# Refining a minibinder against inositol-1-monophosphatase

The target is inositol-1-monophosphatase from the Bacteroidota/Chlorobiota group. Its site comprises two helices and an intervening loop, where charged side chains surround a small nonpolar patch.

Target sequence: MPLSAELSVAREAALDAASLIRARSAGFDRRDARTKTTHDLVTDVDEAAQRVILERLRGAFPEDAILAEEGGRDGARPLASGRRWIVDPLDGTTNFAHGVPPYAVSIALEDAGEIVVGVVAEVTSGETFCATRGGGLTVDGTPASVSHTEILDEALIATGFPFRDYSYARGYLETFETMIHATRGLRRHGSAAMDLAWTAAGRFDGFFEAGLAPWDVAAGVLLVREGGGTVTGIDGASHPVFSGGLVAAPPALHPAIVDACRPLAGAYASRSETTGERG

The binder has 90 residues and faces the site with a sheet of β-strands.

Starting sequence: DDLEDFLEEQGAHVIYESPSDERVFVARFRGLFVVIIIRDDDGRLRARITITRRLNGRPFRYRFDDEFDNDGDLDDLYDFIRDALDRFRR

The two are predicted to dock like this:
């Protein structure tokens, strides 16, 4: 099977990192301030998880490039050629710091601009979402797919709030207000990787968010696509991994979410260029 | 450093050692994933070893906890670690 070695190594790397994160959370007492702050703990866990992942990836695929949240701050673009692993060792760090799931490991392989392997491992539950391009989506080895929801009125939609960059916040709030009125409900769980994984598996009907880095979403984009969903940038046209925002949903529902996101997409496109360095 | 060398002597390949006051070692041992956390708590060393075995992607976890006097003699800590690893050597 194509990409089976890549998927196997990525899955084992994600599971190792999840095991580490879980072991560190069991030893963590947020109320014990004698030796370490919550920020220092999160930083140490991110570094350790990244080291664990890269040890496996570099060991198995020494010629592949790495784009990772820790240590990577360049504006990323799709590759013209070659292979690159896109890694978020801990998505949902605020959730982790507060002891509130979900938080997850996200690993993707990009080949010449296309995401071809994706793994998201939810740390607390142990659920692992896997896909290869053309291979479909599995959850713990069982095939899964996006929901069959076709109209927004019946949809449970995941999202995330702007913070740190409020230049597009009014556009977000306009979209958010439309969605409150138009959907069955909204959920803000604190992990884009998990929002996409749950959308891919049909637990959420759709997802929208702006202000996202490639490592937040690269794996999830493939999961949704291999689950039979549609993924685009927030405007319905831009690159979903590298444009900073996206909409994911079943094909019949996707246009309605893009429509509702028009104020967000416009505001996000107009944001200040002077903050061009993003983590 | 001494503990890293000790772990390697036991056959545990160390992947990560924390630079912070809470000592964390991450290692591979005979196909198992090992996390060792050592904390100095008011003159006592508290140690936890978590060993994860995955069978068909499902994790099985084994946890070993103990405490030792922090008096400069680490023989009991090393024995504790060796004993935990030995359960998976045979």
């Amino acid at each position: 099977m194509p990409l089976s070695a890549e998927l196997s190594v990525a899955r084992e790397a994600a599971l190792d990192a999840a095991s580490l994160i879980r072991a560190r959370s069991a030893g963590f007492d947020r109320r014990d301030a004698r030796t370490k702050t919550t920020h220092d703990l999160v930083t140490d866990v991110d570094e350790a998880a990244q080291r664990v992942i890269l040890e496996r990836l570099r060991g198995a695929f020494p010629e592949d490039a790495i784009l990772a949240e820790e240590g990577g701050r360049d504006g990323a673009r799709p590759l013209a050629s070659g292979r690159r692993w896109i890694v978020d060792p801990l998505d949902g760090t605020t959730n982790f710091a507060h002891g509130v799931p979900p938080y997850a490991v996200s690993i993707a392989l990009e080949d010449a601009g296309e995401i071809v392997v994706g793994v998201v491992a939810e740390v607390t539950s142990g659920e692992t979402f896997c896909a290869t391009r053309g291979g479909g989506l599995t959850v713990d080895g069982t095939p899964a797919s996006v929901s069959h929801t076709e109209i927004l009125d019946e949809a449970l939609i995941a999202t995330g709030f702007p913070f740190r960059d409020y230049s597009y916040a009014r556009g977000y709030l306009e979209t958010f207000e439309t969605m409150i009125h138009a959907t069955r409900g909204l959920r803000r769980h604190g992990s884009a990787a998990m929002d996409l994984a749950w959308t891919a598996a049909g637990r959420f009907d759709g997802f929208f968010e702006a202000g996202l880095a490639p490592w937040d979403v690269a794996a999830g984009v493939l999961l949704v696509r291999e689950g039979g969903g549609t993924v685009t940038g927030i405007d319905g046209a831009s690159h979903p991994v590298f444009s900073g925002g996206l909409v994911a949903a079943p094909p019949a529902l996707h246009p309605a979410i893009v429509d509702a996101c028009r104020p967000l997409a416009g505001a996000y496109a107009s944001r200040s260029e002077t903050t061009g360095e993003r983590g | 450093d001494d503990l890293e060398d000790f772990l390697e002597e036991q056959g545990a390949h160390v992947i990560y050692e924390s630079p912070s006051d809470e000592r964390v070692f991450v290692a591979r041992f005979r196909g198992l994933f090992v996390v060792i956390i050592i904390r100095d708590d008011d003159g006592r060393l508290r140690a936890r070893i978590t060993i994860t075995r995955r069978l068909n992607g499902r994790p099985f976890r084994y946890r070993f906890d103990d405490e030792f006097d922090n008096d400069g003699d680490l023989d009991d800590l090393y024995d504790f670690i060796r004993d935990a690893l030995d359960r998976f050597r045979r």

Structures and outcomes are computed rather than measured, with each effect judged by comparing the scores of predicted interfaces. Every variant is made from and compared with the incumbent, the best design so far.

## 1. S18D/F33L/I37Q

S18D/F33L/I37Q is predicted to be beneficial and becomes the incumbent. On strand 3, leucine keeps phenylalanine's contacts with target D16, L20 and V52, giving up S19. Binder Q37 lies against target F28, whereas isoleucine met target R24. On strand 1, D18 brings a like charge near target D44. The gain may come from strand 3, but no substitution is isolated.

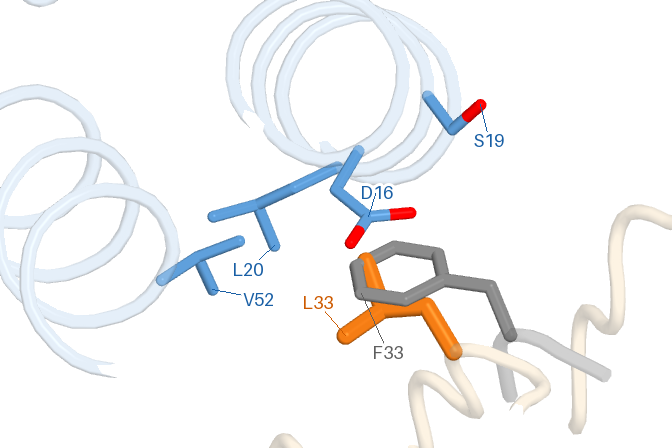
F33L beside target D16, S19, L20 and V52, with the old side chain gray, the new one orange and target residues blue. Dashes in these pictures mark polar contacts in a single prediction; the discussion ignores those that don't recur across predictions.

## 2. L33K

L33K is predicted to be strongly deleterious. The leucine rests against target D16, L20 and V52, while the lysine variant cannot be placed reliably. Although lysine could pair with the aspartate, burying its charge beside two hydrophobic residues probably costs too much.

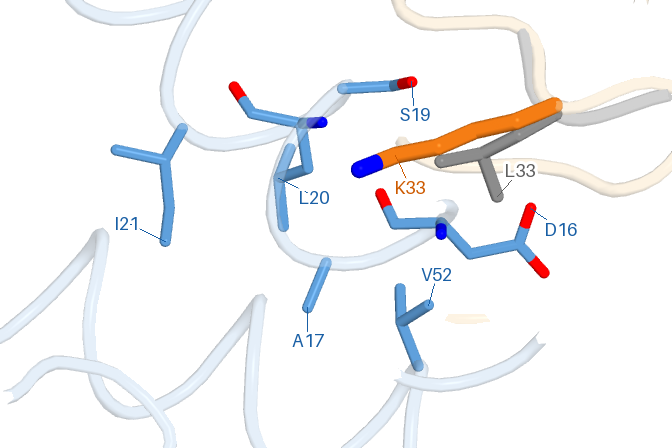
L33K laid onto the earlier pose, near target D16, L20 and V52.

## 3. V24P/R54H/R61K

By the score, V24P/R54H/R61K is far inferior. In the incumbent, binder V24 touches target R24, binder R54 touches target L15, and binder R61 lies near target R22. The variant has no dependable pose. Proline removes a backbone hydrogen-bond donor and may distort strand 2, though the other substitutions could contribute.

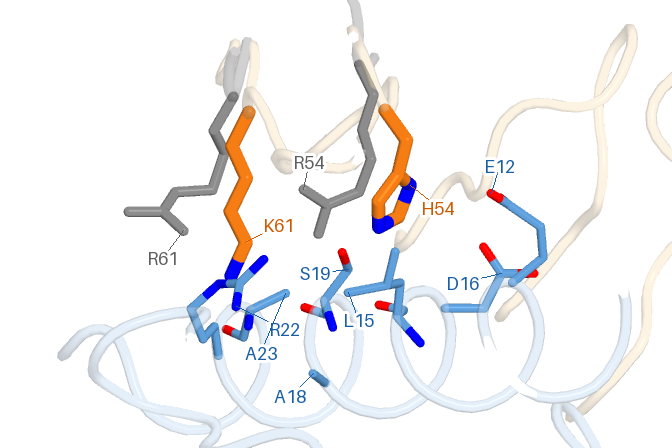
R54H and R61K laid onto the earlier pose, near target E12, L15, D16 and R22.

## 4. I15Y

I15Y is predicted to diminish binding sharply. Isoleucine on strand 1 fits against target R51, V52 and E55; with tyrosine, the binder's placement becomes uncertain. A long aromatic side chain may not fit where a compact, branched one does.

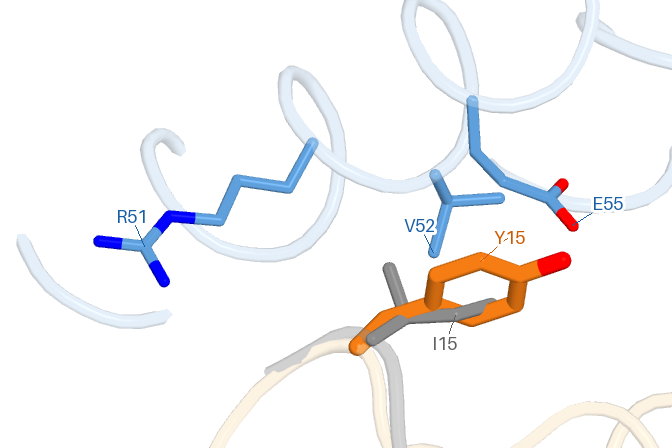
I15Y laid onto the earlier pose, beside target R51, V52 and E55.

## 5. T50D

T50D is predicted to boost binding and is carried forward. Both side chains touch target A23 from strand 4, so that contact does not explain the gain. The benefit may be indirect, since binder Q37 now forms hydrogen bonds to target R24 and the backbone of target A23.

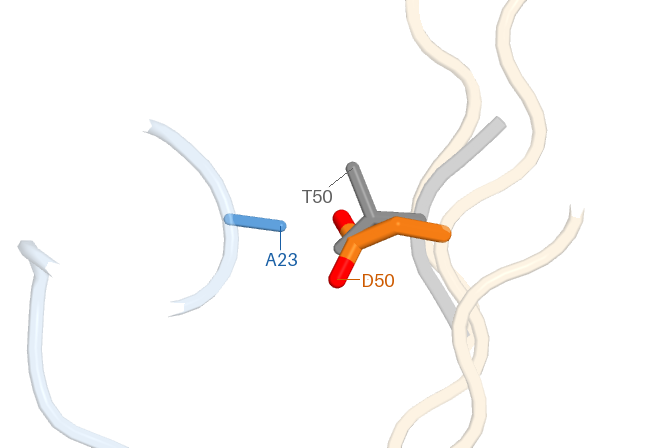
T50D next to target A23.

## 6. A47Q/T52V/G57A

A47Q/T52V/G57A is predicted to be neutral, so the incumbent stays. Valine, similar in shape to threonine, maintains strand 4's contact with target S19. Binder positions 47 and 57 only graze the target before and after. A new hydrogen bond from binder R61 to the backbone of target R22 brings no evident net gain.

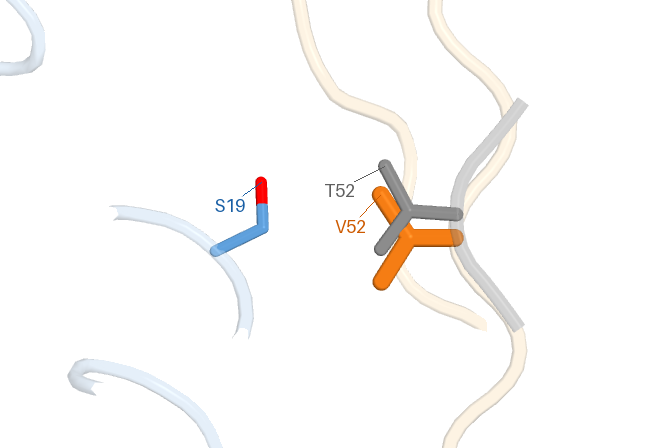
T52V next to target S19.

## 7. S20E/R28E/R54F

The score rates S20E/R28E/R54F as far inferior. In the incumbent, binder S20 hydrogen-bonds to target K36, while salt bridges join binder R28 to target D16 and E55, and binder R54 to target E12 and D16. No reliable complex emerges for the variant. Removing two arginines and presenting glutamate to this acidic patch plausibly turns attraction into repulsion.

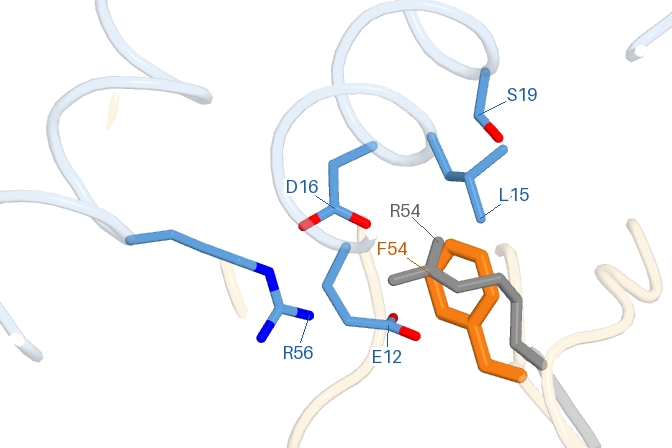
R54F laid onto the earlier pose, near target E12, L15, D16 and R56.

## 8. D21G/Q37I/R54S

D21G/Q37I/R54S is predicted to be deleterious. Isoleucine still touches target R24 but loses glutamine's hydrogen bonds and its contact with target F28. Serine scarcely reaches target E12, giving up arginine's salt bridges and its packing against target L15. Either loss could matter; binder loop position 21 has no stable contact in either design.

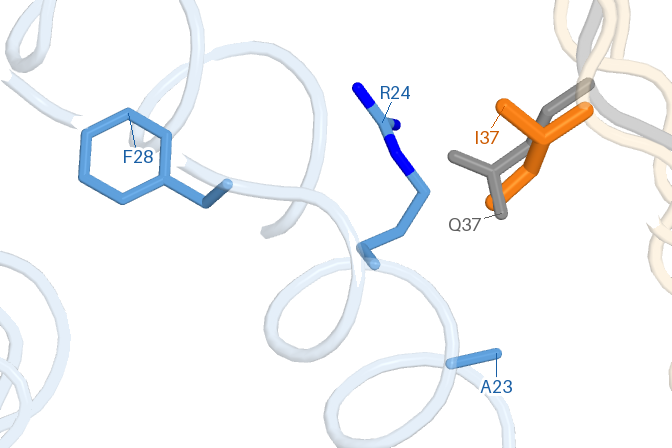
Q37I among target A23, R24 and F28.

## 9. L33H/R39D/D41R

Binding is predicted to diminish greatly with L33H/R39D/D41R, all on strand 3. Histidine brings polarity where leucine meets target D16 and V52. The charge reversals affect binder R39 and D41, which pair with target D32 and R31 respectively. Any of these could hurt, and the variant's pose is too uncertain to separate them.

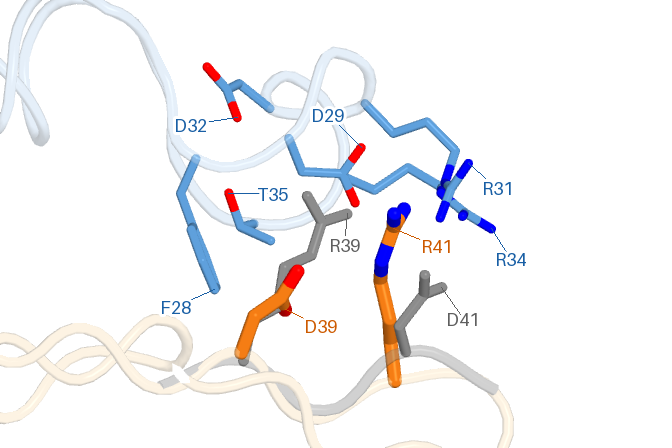
R39D and D41R laid onto the earlier pose, near target F28, D29, R31 and D32.

## 10. D21E/R54F/R58E

D21E/R54F/R58E is superior by the score and takes over as incumbent. Phenylalanine on strand 4 gives up arginine's salt bridges but lies against target E12 and L15 and removes a positive charge near target R56. Binder position 58, previously unengaged, forms a salt bridge with target R11, which also hydrogen-bonds to the backbone of binder G57. Binder position 21 still lacks a stable contact.

R54F is therefore tolerable here, suggesting that R28E, S20E or the combination caused variant 7's decline.

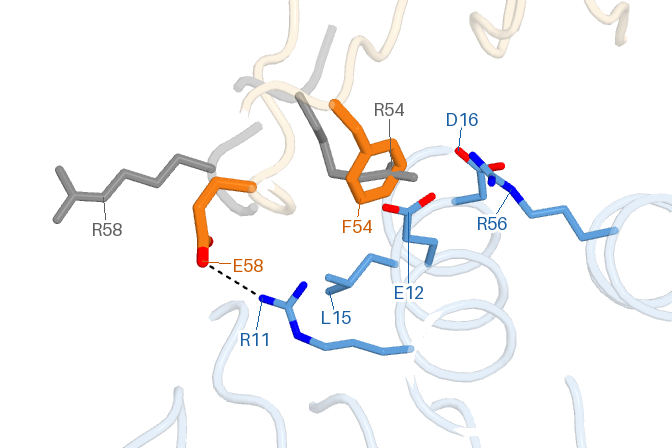
R54F and R58E with target R11, E12, L15, D16 and R56.

## 11. I15F/Q37R/R63A

A strongly deleterious effect is predicted for I15F/Q37R/R63A. The model cannot settle on a pose. Binder R63 only brushes the target, so suspicion falls on the other substitutions. Phenylalanine repeats the aromatic bulk of I15Y near target R51 and E55, while Q37R replaces a hydrogen-bond partner of target R24 with a like charge.

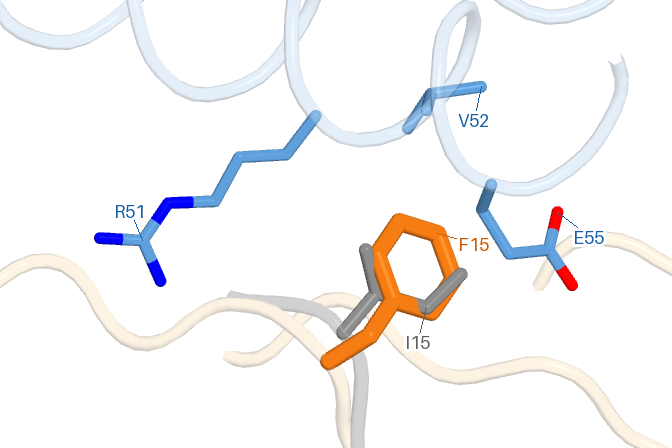
I15F laid onto the earlier pose, beside target R51, V52 and E55.

## 12. Y16D/L32A/R61Y

Y16D/L32A/R61Y is about level by the score and is not kept. On strand 1, aspartate loses tyrosine's hydrogen bond to target D44 and contact with target E47, but gains a salt bridge to target R51. On strand 5, Y61 still touches target S19, without arginine's hydrogen bond or its like charge near target R22. Binder position 32 stays out of steady contact. Gains and losses may cancel.

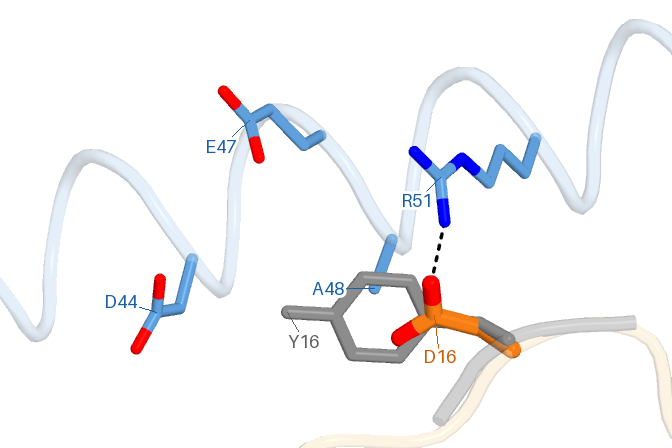
Y16D among target D44, E47, A48 and R51.

## 13. D18S/E22N/R28W

D18S/E22N/R28W is predicted to diminish binding severely, leaving no trustworthy pose. It removes the charges that link binder D18 to target K36 and binder R28 to target D16 and E55, along with a loop acid near target D32. Both variants that replace binder R28 fare badly, which suggests this strand 2 arginine matters, though neither isolates it.

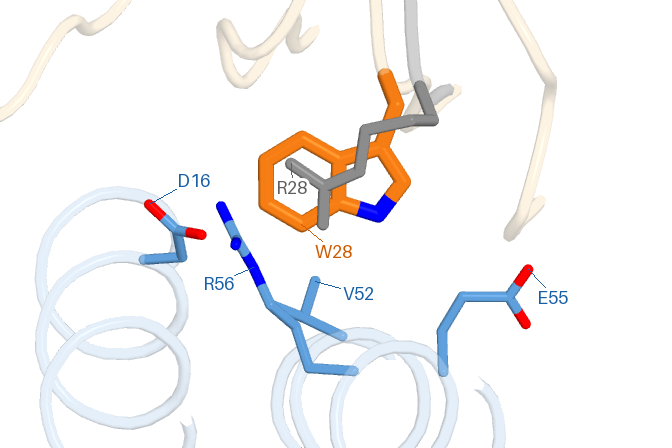
R28W with target D16, V52, E55 and R56.

## 14. Y16D

Alone, Y16D is far inferior by the score. Aspartate again pairs with target R51, but this apparently cannot replace tyrosine's broader packing and hydrogen bond to target D44. Elsewhere, binder Q37 and R39 lose their bonds to target R24 and D32 respectively. By inference, L32A, R61Y or both offset the damage in variant 12.

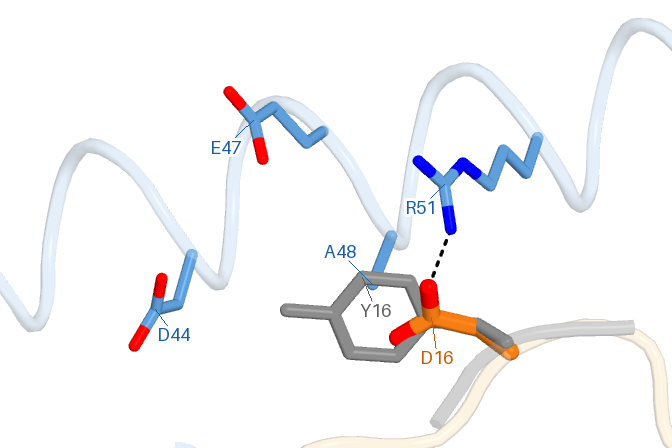
Y16D beside target D44, E47, A48 and R51.

## 15. E22P/R39L/R61Y

E22P/R39L/R61Y is predicted to boost binding, and all three substitutions are retained. Proline replaces a loop acid near target D32 and rests against target F28. Leucine trades a salt bridge with target D32 for packing along target F28, D29 and R30. Tyrosine hydrogen-bonds to target R22, where arginine presented a like charge.

Binder S20 and E21 also gain bonds to target K36, R30 and T35, perhaps because proline reshapes their loop. The credit belongs to the set.

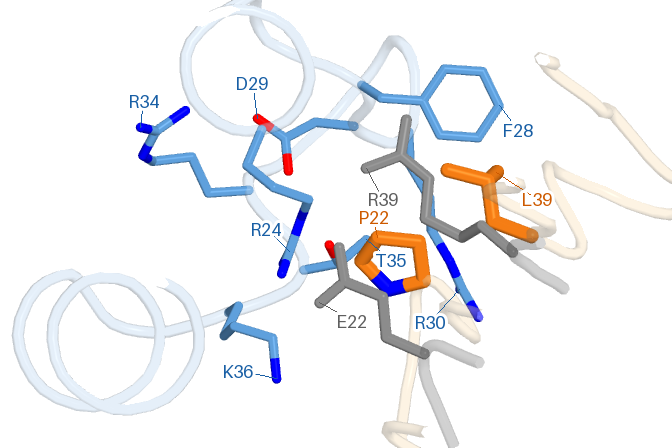
R39L and E22P near target F28, D29, R30, T35 and K36.

## 16. D18S/P22E/Y61R

Restoring three starting residues with D18S/P22E/Y61R is predicted to be deleterious. Serine loses the salt bridge to target K36, glutamate loses proline's contact with target F28, and arginine again puts positive charge near target R22. Binder E21 also releases target R30 and T35. New salt bridges from binder E22 to target R24 and K36 apparently do not compensate.

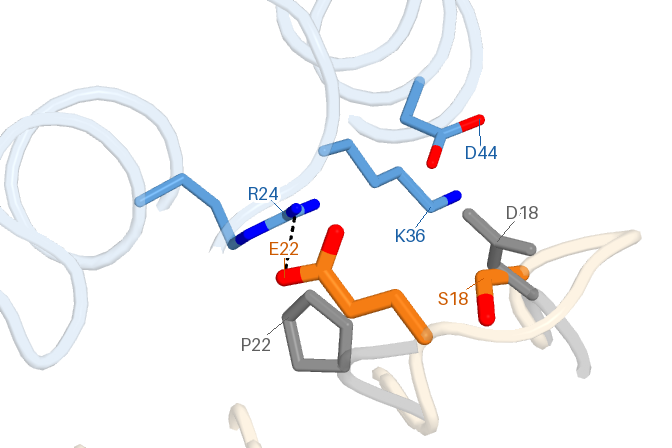
P22E and D18S near target R24, K36 and D44, with the old binder laid onto the new pose.

## The resulting design

Variant 15 is the overall best, far superior to the start by the score, and its modelled interface is confident. It carries S18D/D21E/E22P/F33L/I37Q/R39L/T50D/R54F/R58E/R61Y, accumulated through variants 1, 5, 10 and 15.

Final sequence: DDLEDFLEEQGAHVIYEDPSEPRVFVARFRGLLVVIQILDDDGRLRARIDITRFLNGEPFYYRFDDEFDNDGDLDDLYDFIRDALDRFRR

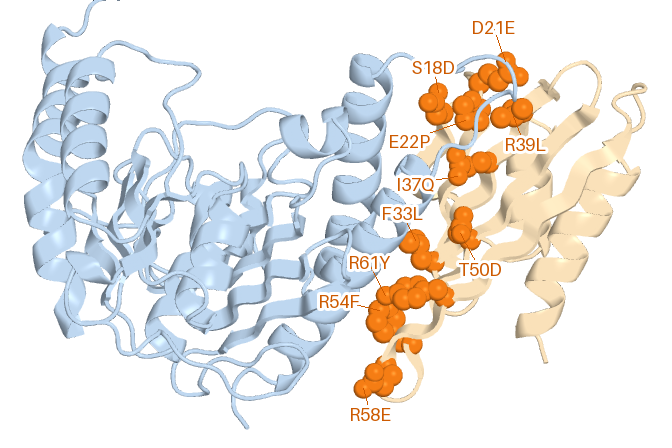
The final complex, with the target pale blue, the binder pale orange and side chains that differ from the start as orange spheres.

## What this target wants from a binder

Along the target's helices, the predictions favor compact hydrophobic residues at binder positions 15 and 33, tyrosine at 16 and aspartate at 50, each supported by a single substitution. Grouped substitutions point to arginine at binder 28 to bridge target D16 and E55, and glutamine at binder 37 to reach the backbone of target A23.

Toward the edges, again on grouped evidence, they favor binder F54 against target L15, an acid near target R11, binder Y61 beside target R22, and nonpolar binder P22 and L39 around target F28.

They disfavor aromatic bulk at binder position 15, charged or polar residues at 33, and replacing binder R28 or Q37. They also caution against exchanging broad packing for a salt bridge, as Y16D does.